The starting design was a 90-residue helical minibinder, set against the helices, strands and loops of its target, a PRC-barrel domain-containing protein.

The target sequence: MLFSVNDLFGFLAQAEDFKASIVDAFIDRKTMKIKHLAIDTGGMLSNHTVVVAADKIGKIDPDDRSVTLQLNKADLENLEVIEKVGLDDGLQLSDIPSLLLGPSSKDVAATFLEKNAPDGRLFSARSVSGSVACHGADKLGKVIGLLAGSADLTVSHLAVDTGVVLPETQRVLPINLVETVGDADTKTVLTIDAATLDASPQLENTTALDRHWADKVATYYGVF

The starting binder: MKRKKLSESIRKMLKNFRIYLRTSLLSPAEMLEFRLEVYPDLYDRVIKRLEELEKSGDPDEARAARILRKILEGASKEEIIKAIEEFLSE

Folding the sequences together gives this model.
């Protein structure tokens, strides 16, 4: 089953004896596999984010909006902790959307990537949204996010908003047609042109992200 | 001078939040439901802060706070996006 990686940040992460919120996912640029999750294990004003290796991820259930984590509270003492900017002094207006709908990963991602992937081998899944998608000099749209398989934790598709209207203008392409995954400051470079993308199958909000839909996209691009 | 910087910061935040709302297949209500399971004190802290910000002497801050309160009121993502777009167009 395919799921939007951004939706993880609204899922309940259920460990053996605690609950957590997922702050970010870190993806290997060569394999496109999710290698780490950053999670918050305390109250919303906790200054600590814990990094969990992907082998501790059990079931991702998009239908239940849940993720199982194969660890307990004692295991947390052995995990990398990333201290984020504290929220103790009072909440800024800019902090509230992420506290309510998904923690901000800005300081978490920067800190983790500087220490653990200074060569740029990993990237933050949360950071890709809003990247400008391009082919050569042509702007094709803006990146919405990434789609991954719930069983293999592998990113297989990029979602792009190519229209100026409603969410039904989302287009999805196989990730192997993406030369470079960017972020807010760097372009996401596609190997296909605007005409090819504009004629591609649309991802509607009600589209089931299943094998049938994935086969439709693969057939269009001739990528099997 | 401070008001221009605050207004620019608020507009940037709302633009980013609009992207976040559009990139999720979950509704704000669905995401908030699981938030409360992890952060049971969430409503007390956020509600108090939003009430303070809604009374701000800065009209952009007060208006942005009212937009964000819609999340707690169960508004749809489309309603919140519409309110953001109305704010940004002015």
């Amino acid at each position: 089953m395919l799921f939007s990686v951004n939706d993880l940040f609204g899922f309940l992460a259920q460990a053996e004896d605690f609950k957590a919120s997922i702050v970010d996912a870190f993806i290997d640029r060569k394999t496109m596999k999710i290698k780490h999750l950053a999670i918050d294990t305390g109250g919303m004003l906790s200054n600590h984010t814990v990094v969990v290796a992907a082998d501790k991820i059990g079931k991702i259930d998009p239908d239940d909006r849940s993720v199982t984590l194969q660890l307990n509270k004692a295991d947390l003492e052995n995990l990398e902790v990333i201290e984020k900017v504290g929220l103790d002094d009072g909440l800024q207006l800019s902090d509230i959307p992420s506290l309510l709908l998904g923690p901000s990963s800005k300081d978490v991602a920067a800190t983790f990537l500087e220490k653990n992937a200074p060569d740029g081998r990993l990237f933050s899944a949360r950071s890709v949204s809003g990247s400008v998608a391009c082919h050569g000099a042509d702007k094709l749209g803006k990146v919405i996010g990434l789609l991954a398989g719930s069983a293999d934790l592998t990113v297989s598709h990029l979602a792009v908003d190519t229209g100026v209207v409603l969410p039904e203008t989302q287009r999805v392409l196989p990730i192997n047609l993406v030369e470079t995954v960017g972020d807010a400051d760097t372009k996401t470079v596609l190997t296909i042109d605007a005409a090819t993308l504009d004629a591609s199958p649309q991802l509607e909000n009600t589209t089931a992200l299943d094998r049938h839909w994935a086969d439709k996209v693969a057939t269009y691009y001739g990528v099997f | 001078m401070k008001r221009k910087k605050l207004s620019e910061s608020i507009r940037k935040m709302l633009k980013n939040f609009r992207i976040y709302l559009r990139t999720s297949l979950l509704s704000p209500a669905e995401m908030l439901e699981f938030r409360l399971e992890v952060y049971p004190d969430l409503y007390d802290r956020v509600i108090k802060r939003l009430e303070e910000l809604e009374k701000s002497g800065d009209p952009d801050e007060a208006r942005a706070a009212r937009i964000l309160r819609k999340i707690l009121e169960g508004a749809s993502k489309e309603e919140i996006i519409k309110a953001i777009e109305e704010f940004l167009s002015e």

Every structure and binding effect here was computed, and nothing was measured.

The binder's M13, F17, L32, V46, L68 and I71 gathered around a hydrophobic helical stretch of the target, from L93 to L101. Its first helix ran on toward target I144, the following loop met target D7, and its second helix lay across target F11, L12, S21 and R65. Each step was made on the best design so far, the working design, and compared with it.

The first step, R22->K, left predicted affinity about the same. This arginine in the binder's first helix only grazed target I144 and Q170, and lysine made no lasting contact. The change kept the positive charge and apparently gave up little, but it was not adopted.

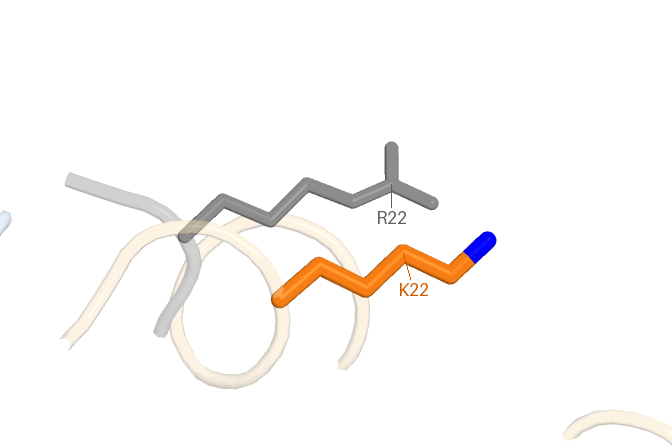
R22->K, with the old side chain gray and the new one orange; target residues, blue in the close-ups, are too distant to appear here. Each close-up shows one of several predicted models, with close polar atoms joined by dashes; only those that persist from model to model count as bonds in the text.

With R35->H, the calculation again had no real preference. Arginine, in the second helix, had hydrogen-bonded to target S21 and rested against L100 and G102. The shorter histidine instead bonded to the backbone of G102, perhaps a fair exchange. The starting design stayed in place.

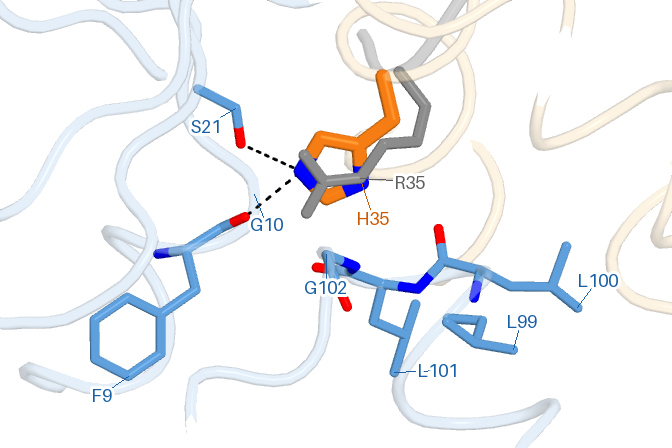
R35->H among target F9, G10, S21 and L99 to G102.

L68->M was predicted to bind about as well as the start. From the fourth helix, leucine touched target L93, I96 and P97, while methionine reached only I96 and P97. A flexible hydrophobic side chain seemed an adequate substitute on this greasy surface, but it was not kept.

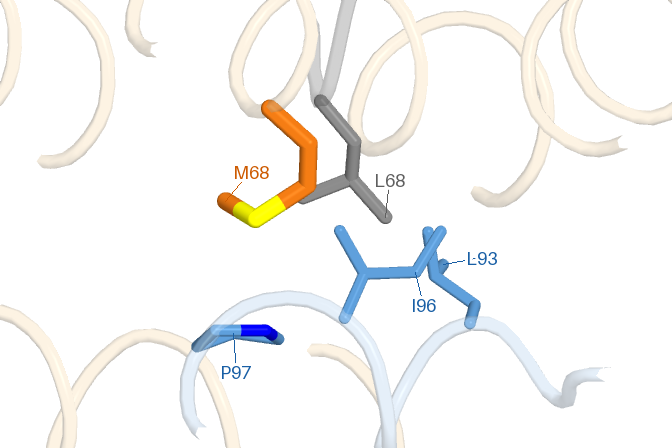
L68->M beside target L93, I96 and P97.

L25->N + R35->K was predicted to bind better. In the loop after the first helix, leucine had hydrogen-bonded to target D7 only through its backbone. Asparagine kept that bond and added another from its side chain, whose amide can donate to a carboxylate. Lysine at 35 traded arginine's bond with target S21 for bonds to the backbone of L99 and G102, where carbonyl oxygens suit a positive amine. Binder R22 also gained a salt bridge to target D161. The credit could not be divided between the changes, and both entered the working design.

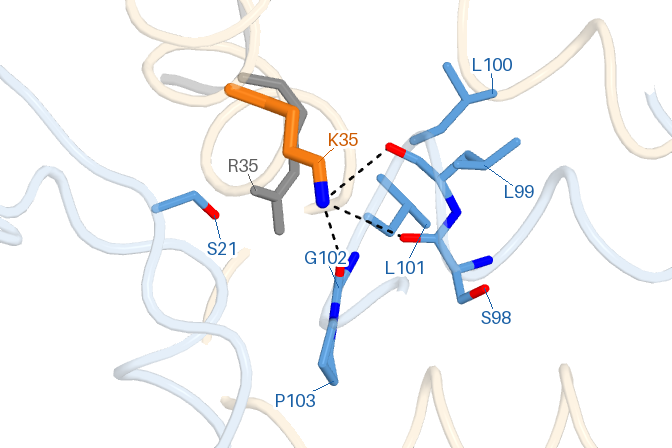
R35->K near target S21 and S98 to P103.

Predicted affinity decreased with Y39->A + L50->R. Binder Y39, in the loop after the second helix, had lain against target S21 and G42 to M44 and hydrogen-bonded to D40. Binder L50, in the third helix, had touched target I96. The new design could not be placed on the target with confidence, so its contacts were unknown. Removing the ring or putting a charge beside a hydrophobic patch could each have been responsible, and the pair was dropped.

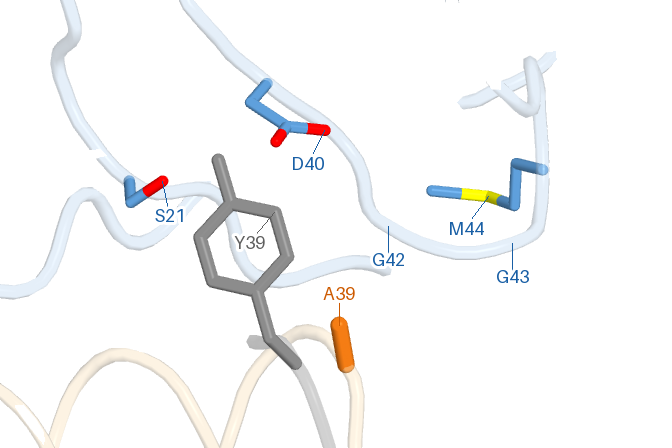
Y39->A with target S21, D40, G42, G43 and M44.

The calculation disfavored L26->V. This loop leucine had nestled among target D7, G10, F11 and R65, whereas valine touched only R65. Neighboring binder residues suffered too, with S24 losing its hydrogen bond to target D7. Valine is shorter and branches close to the backbone, so it probably could not fill the site. Leucine stayed.

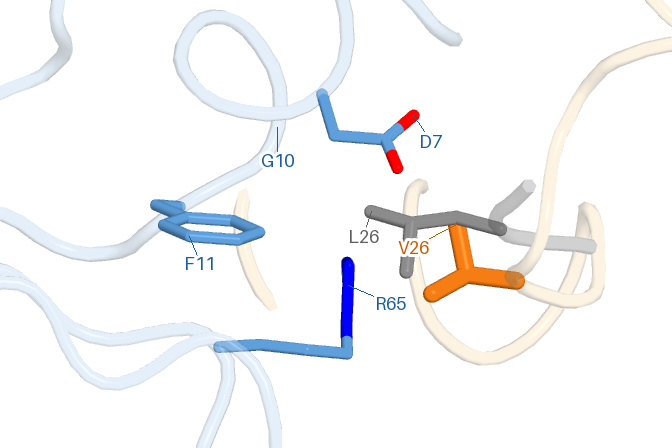
L26->V among target D7, G10, F11 and R65.

E37->D made little difference to predicted binding. Glutamate in the second helix formed a salt bridge with target K19, which the shorter aspartate scarcely reached. That suggested the bridge contributed little, or that a nearby negative charge was enough. The working design kept its glutamate.

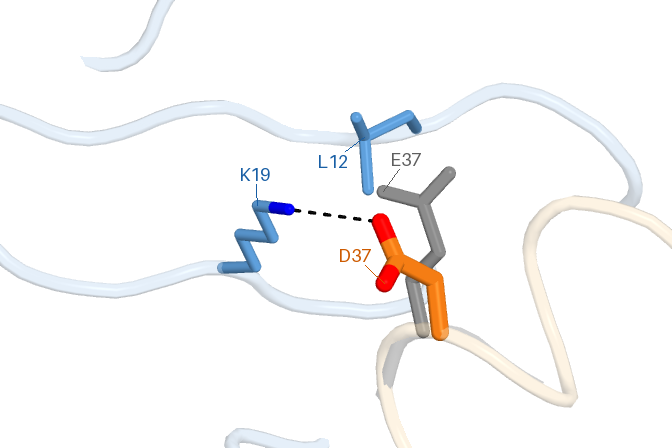
E37->D near target L12 and K19.

R22->L + L26->F was predicted to bind worse. Arginine had paired with target D161 and touched L166, while leucine had occupied the site beside target F11. No reliable arrangement emerged for the new complex. The lost charge or a ring too bulky for that site might explain it, but the two effects could not be separated, and neither change was kept.

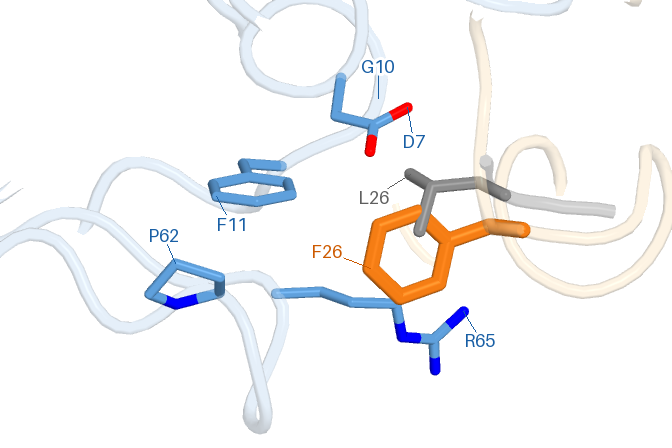
L26->F with target D7, G10, F11, P62 and R65.

Predicted affinity increased with T23->Y. Threonine, at the end of the first helix, had touched target N6 and I144 and bonded through its backbone to S4. Tyrosine lay against I144 and D161 and hydrogen-bonded to D161. A ring tipped with a hydroxyl plausibly suited a hydrophobic side chain with an acid beside it. The gain came even though binder R22 lost its salt bridge to that same aspartate, and Y23 was carried forward.

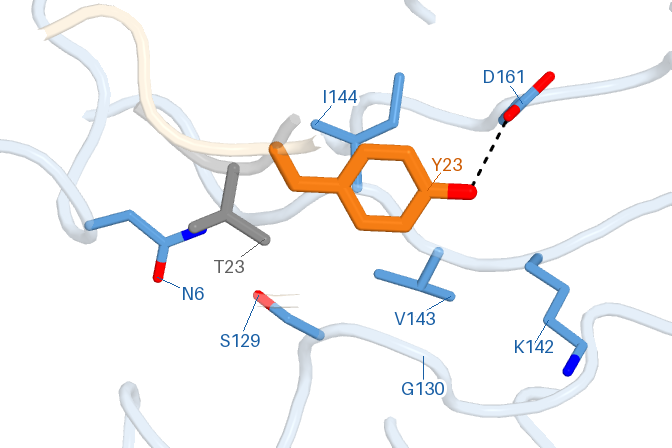
T23->Y among target N6, S129, G130, K142 to I144 and D161.

N25->G was disfavored by the calculation. In the working design, asparagine now hydrogen-bonded to target D7 and T206 and also touched T207. Glycine preserved only the backbone bond to D7. This suggested that the side chain itself mattered, although glycine may also have loosened the loop. Asparagine remained.

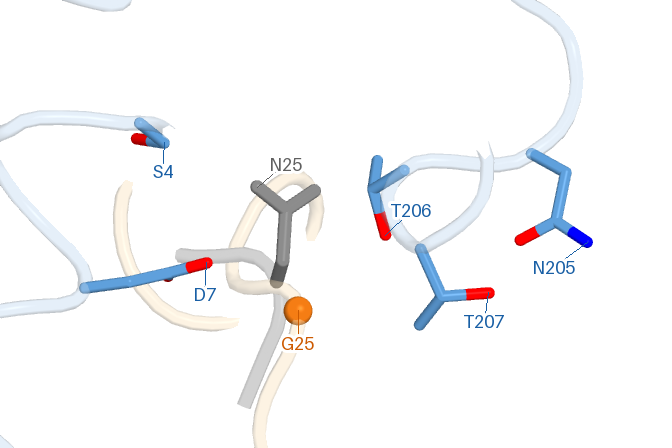
N25->G near target S4, D7 and N205 to T207.

R22->N brought a large decrease in predicted affinity. By now arginine only brushed target D161 and L166. Asparagine settled against L166, and binder Y20 lost touch with target G102. Those small shifts hardly explained so large an effect. Losing a positive charge near D161 may have contributed, as may asparagine's poor fit to helices. The change was discarded.

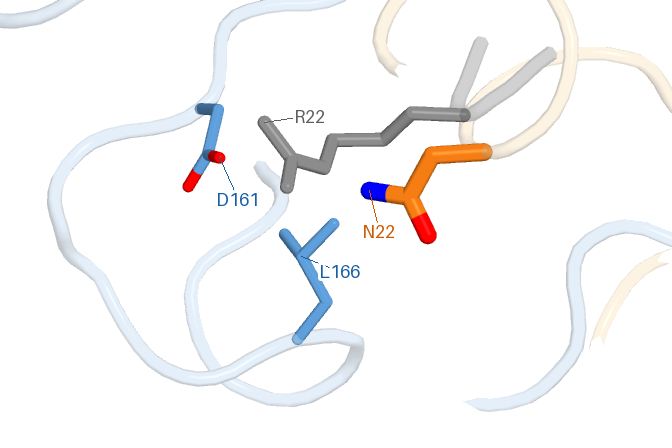
R22->N beside target D161 and L166.

R22->Y was also predicted to bind worse. Tyrosine made the contact with target L166 that arginine had barely managed, and binder Y20 again lost target G102. An added contact was evidently no guarantee of a gain. Since lysine had been tolerated earlier, the likeliest common thread was a preference for positive charge, even without a steady salt bridge. Arginine stayed.

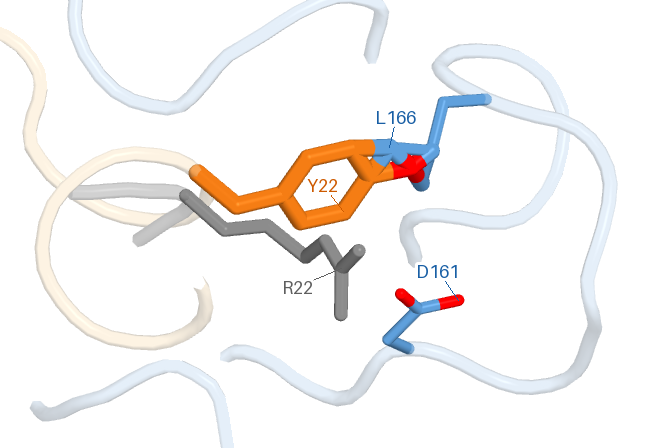
R22->Y beside target D161 and L166.

For Y23->E + L32->I, predicted affinity fell. Glutamate gave up tyrosine's contacts with target I144 and D161 and only skimmed K106. Isoleucine, in the second helix, barely reached target L100 and L101, where leucine had sat against L100. Repulsion from D161 and poorer hydrophobic packing were both plausible causes, and the pair was set aside.

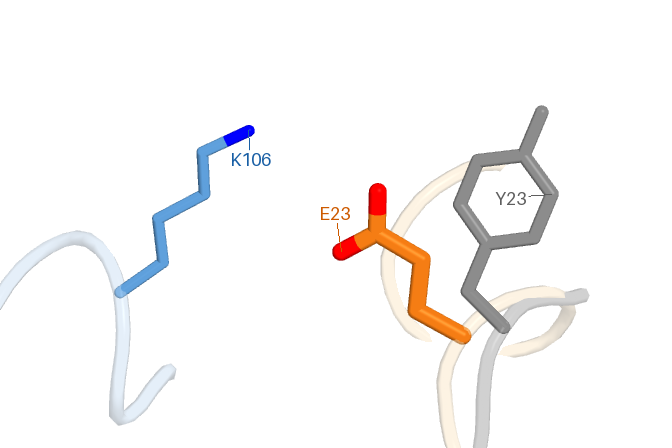
Y23->E near target K106, with the old binder laid onto the new pose.

The calculation strongly disfavored N25->P + K35->R. Proline still touched target D7 but lost the hydrogen bonds to D7 and T206, as expected of a residue with neither a backbone NH nor a polar side chain. Arginine kept the bond to target S21 that lysine had by then formed, and it bonded to the backbone of L99. The contacts therefore pointed toward proline, though this step did not isolate it. Neither change was retained.

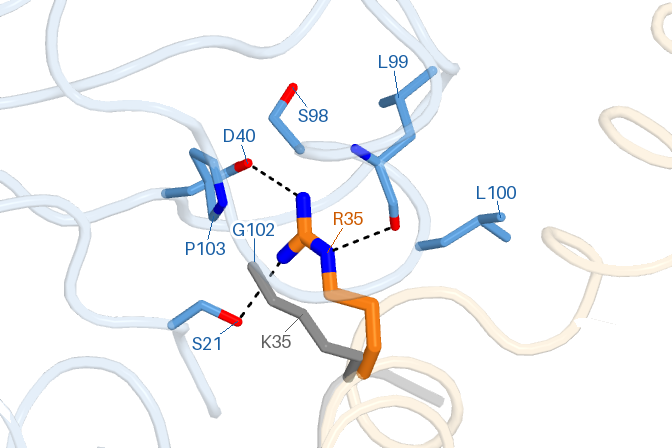
K35->R among target S21, D40, S98 to L100, G102 and P103.

F34->N was favored by the calculation. Phenylalanine in the second helix had leaned on target F11, L12 and R65. Asparagine still touched F11 and L12 and added a hydrogen bond to the backbone of G10. Nearby, binder L26 regained contact with target D7, while binder E33 lost its salt bridge to R65. A small amide that satisfied an exposed backbone group apparently served better than a large ring, and N34 joined the working design.

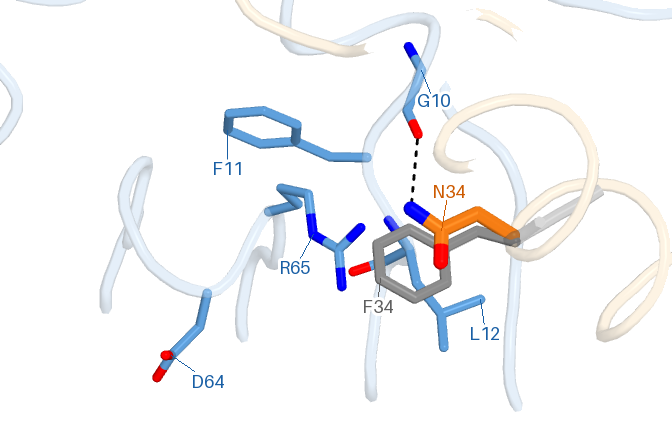
F34->N with target G10, F11, L12, D64 and R65.

With I19->F, the design was predicted to bind better. Isoleucine in the binder's first helix had touched only target I144. Phenylalanine spread across the strand residues K142, V143 and I144 and reached D161. Its broad, flat ring probably covered this surface more fully, one helical turn from binder Y23. The change was kept.

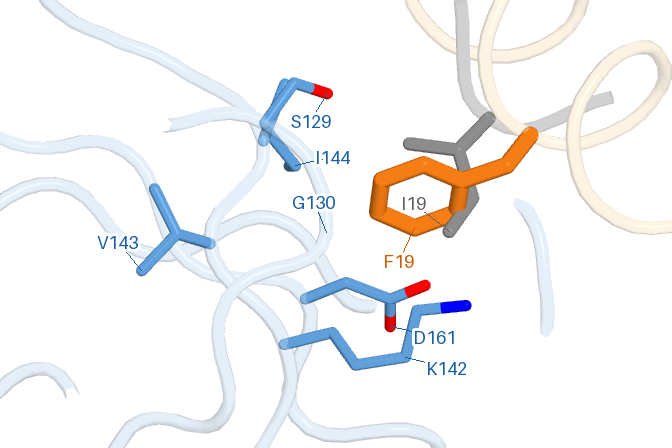
I19->F against target S129, G130, K142 to I144 and D161.

I71->F lowered predicted affinity. At this position in the fourth helix, both side chains touched target L100 and L101. With the ring present, however, binder L32 and L42 lost contact with L100, while binder Y39, L42 and R45 picked up target M44. The extra bulk seemed to displace neighbors in an already filled cluster, so isoleucine stayed.

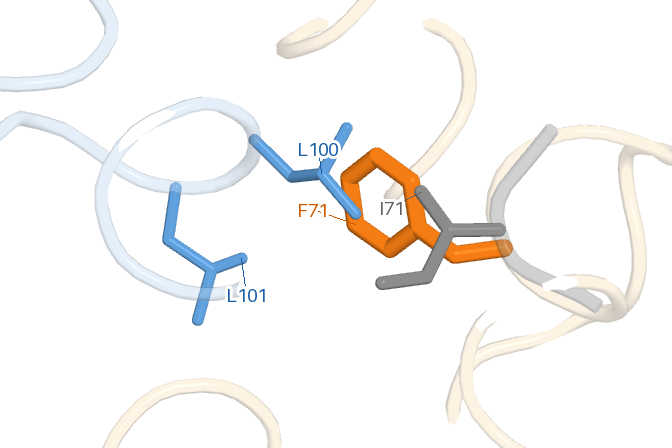
I71->F beside target L100 and L101.

F17->P was predicted to bind worse. Phenylalanine had rested on target P97 and L101, and proline held no steady contact. The binder shifted on the target, and its I10 and M13 came away from target L93. Proline removed a hydrophobic ring and probably distorted the first helix as well. It was not adopted.

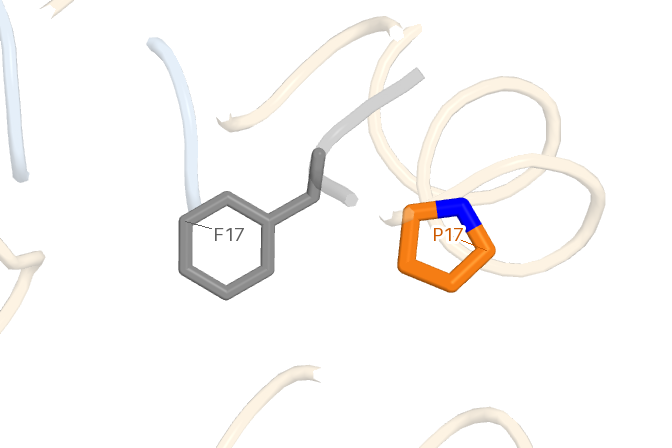
F17->P, with the old binder laid onto the new pose and no target residue near enough to draw.

The best design overall was thus the one carrying I19->F + T23->Y + L25->N + F34->N + R35->K. It was predicted to bind far better than the start, and its interface was modelled with confidence.

Its sequence: MKRKKLSESIRKMLKNFRFYLRYSNLSPAEMLENKLEVYPDLYDRVIKRLEELEKSGDPDEARAARILRKILEGASKEEIIKAIEEFLSE

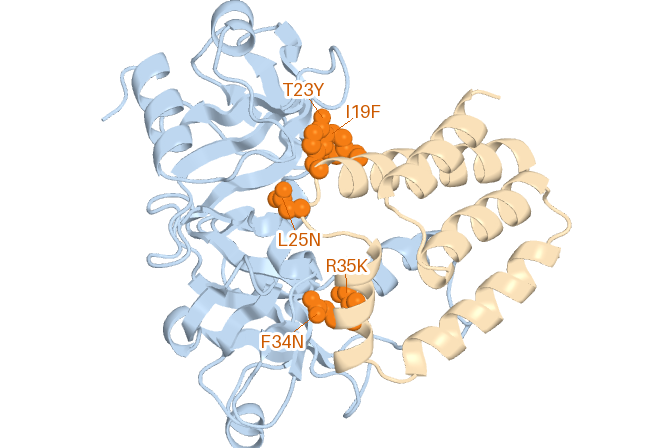
The whole final complex, with the target pale blue, the binder pale orange and the side chains that differ from the start as orange spheres.

For this target, the predictions favor a closely fitted hydrophobic cluster over L93, I96, P97, L100 and L101, supplied here by binder residues including M13, F17, L32, L68 and I71. Methionine was tolerated at 68, but a ring at 71 and proline at 17 were disfavored. On the target's K142 to I144 strand and D161, they favor aromatic rings, with phenylalanine at binder position 19 and tyrosine, able to bond to the aspartate, at 23. Next door at 22 they favor a long, positive side chain over asparagine or tyrosine.

Around target D7 to L12, the predictions favor small hydrogen-bond donors and a well-sized hydrophobic residue: asparagine at binder positions 25 and 34, and leucine at 26. Glycine at 25 and valine at 26 are best avoided. The preferred design also has K35 bonding to the target backbone at G102 and Y39 bonding to target D40, though neither was shown to help on its own. Proline at 25, phenylalanine at 26, glutamate at 23, alanine at 39 and arginine at 50 appeared only in disfavored pairs, so the predictions warn against them less firmly.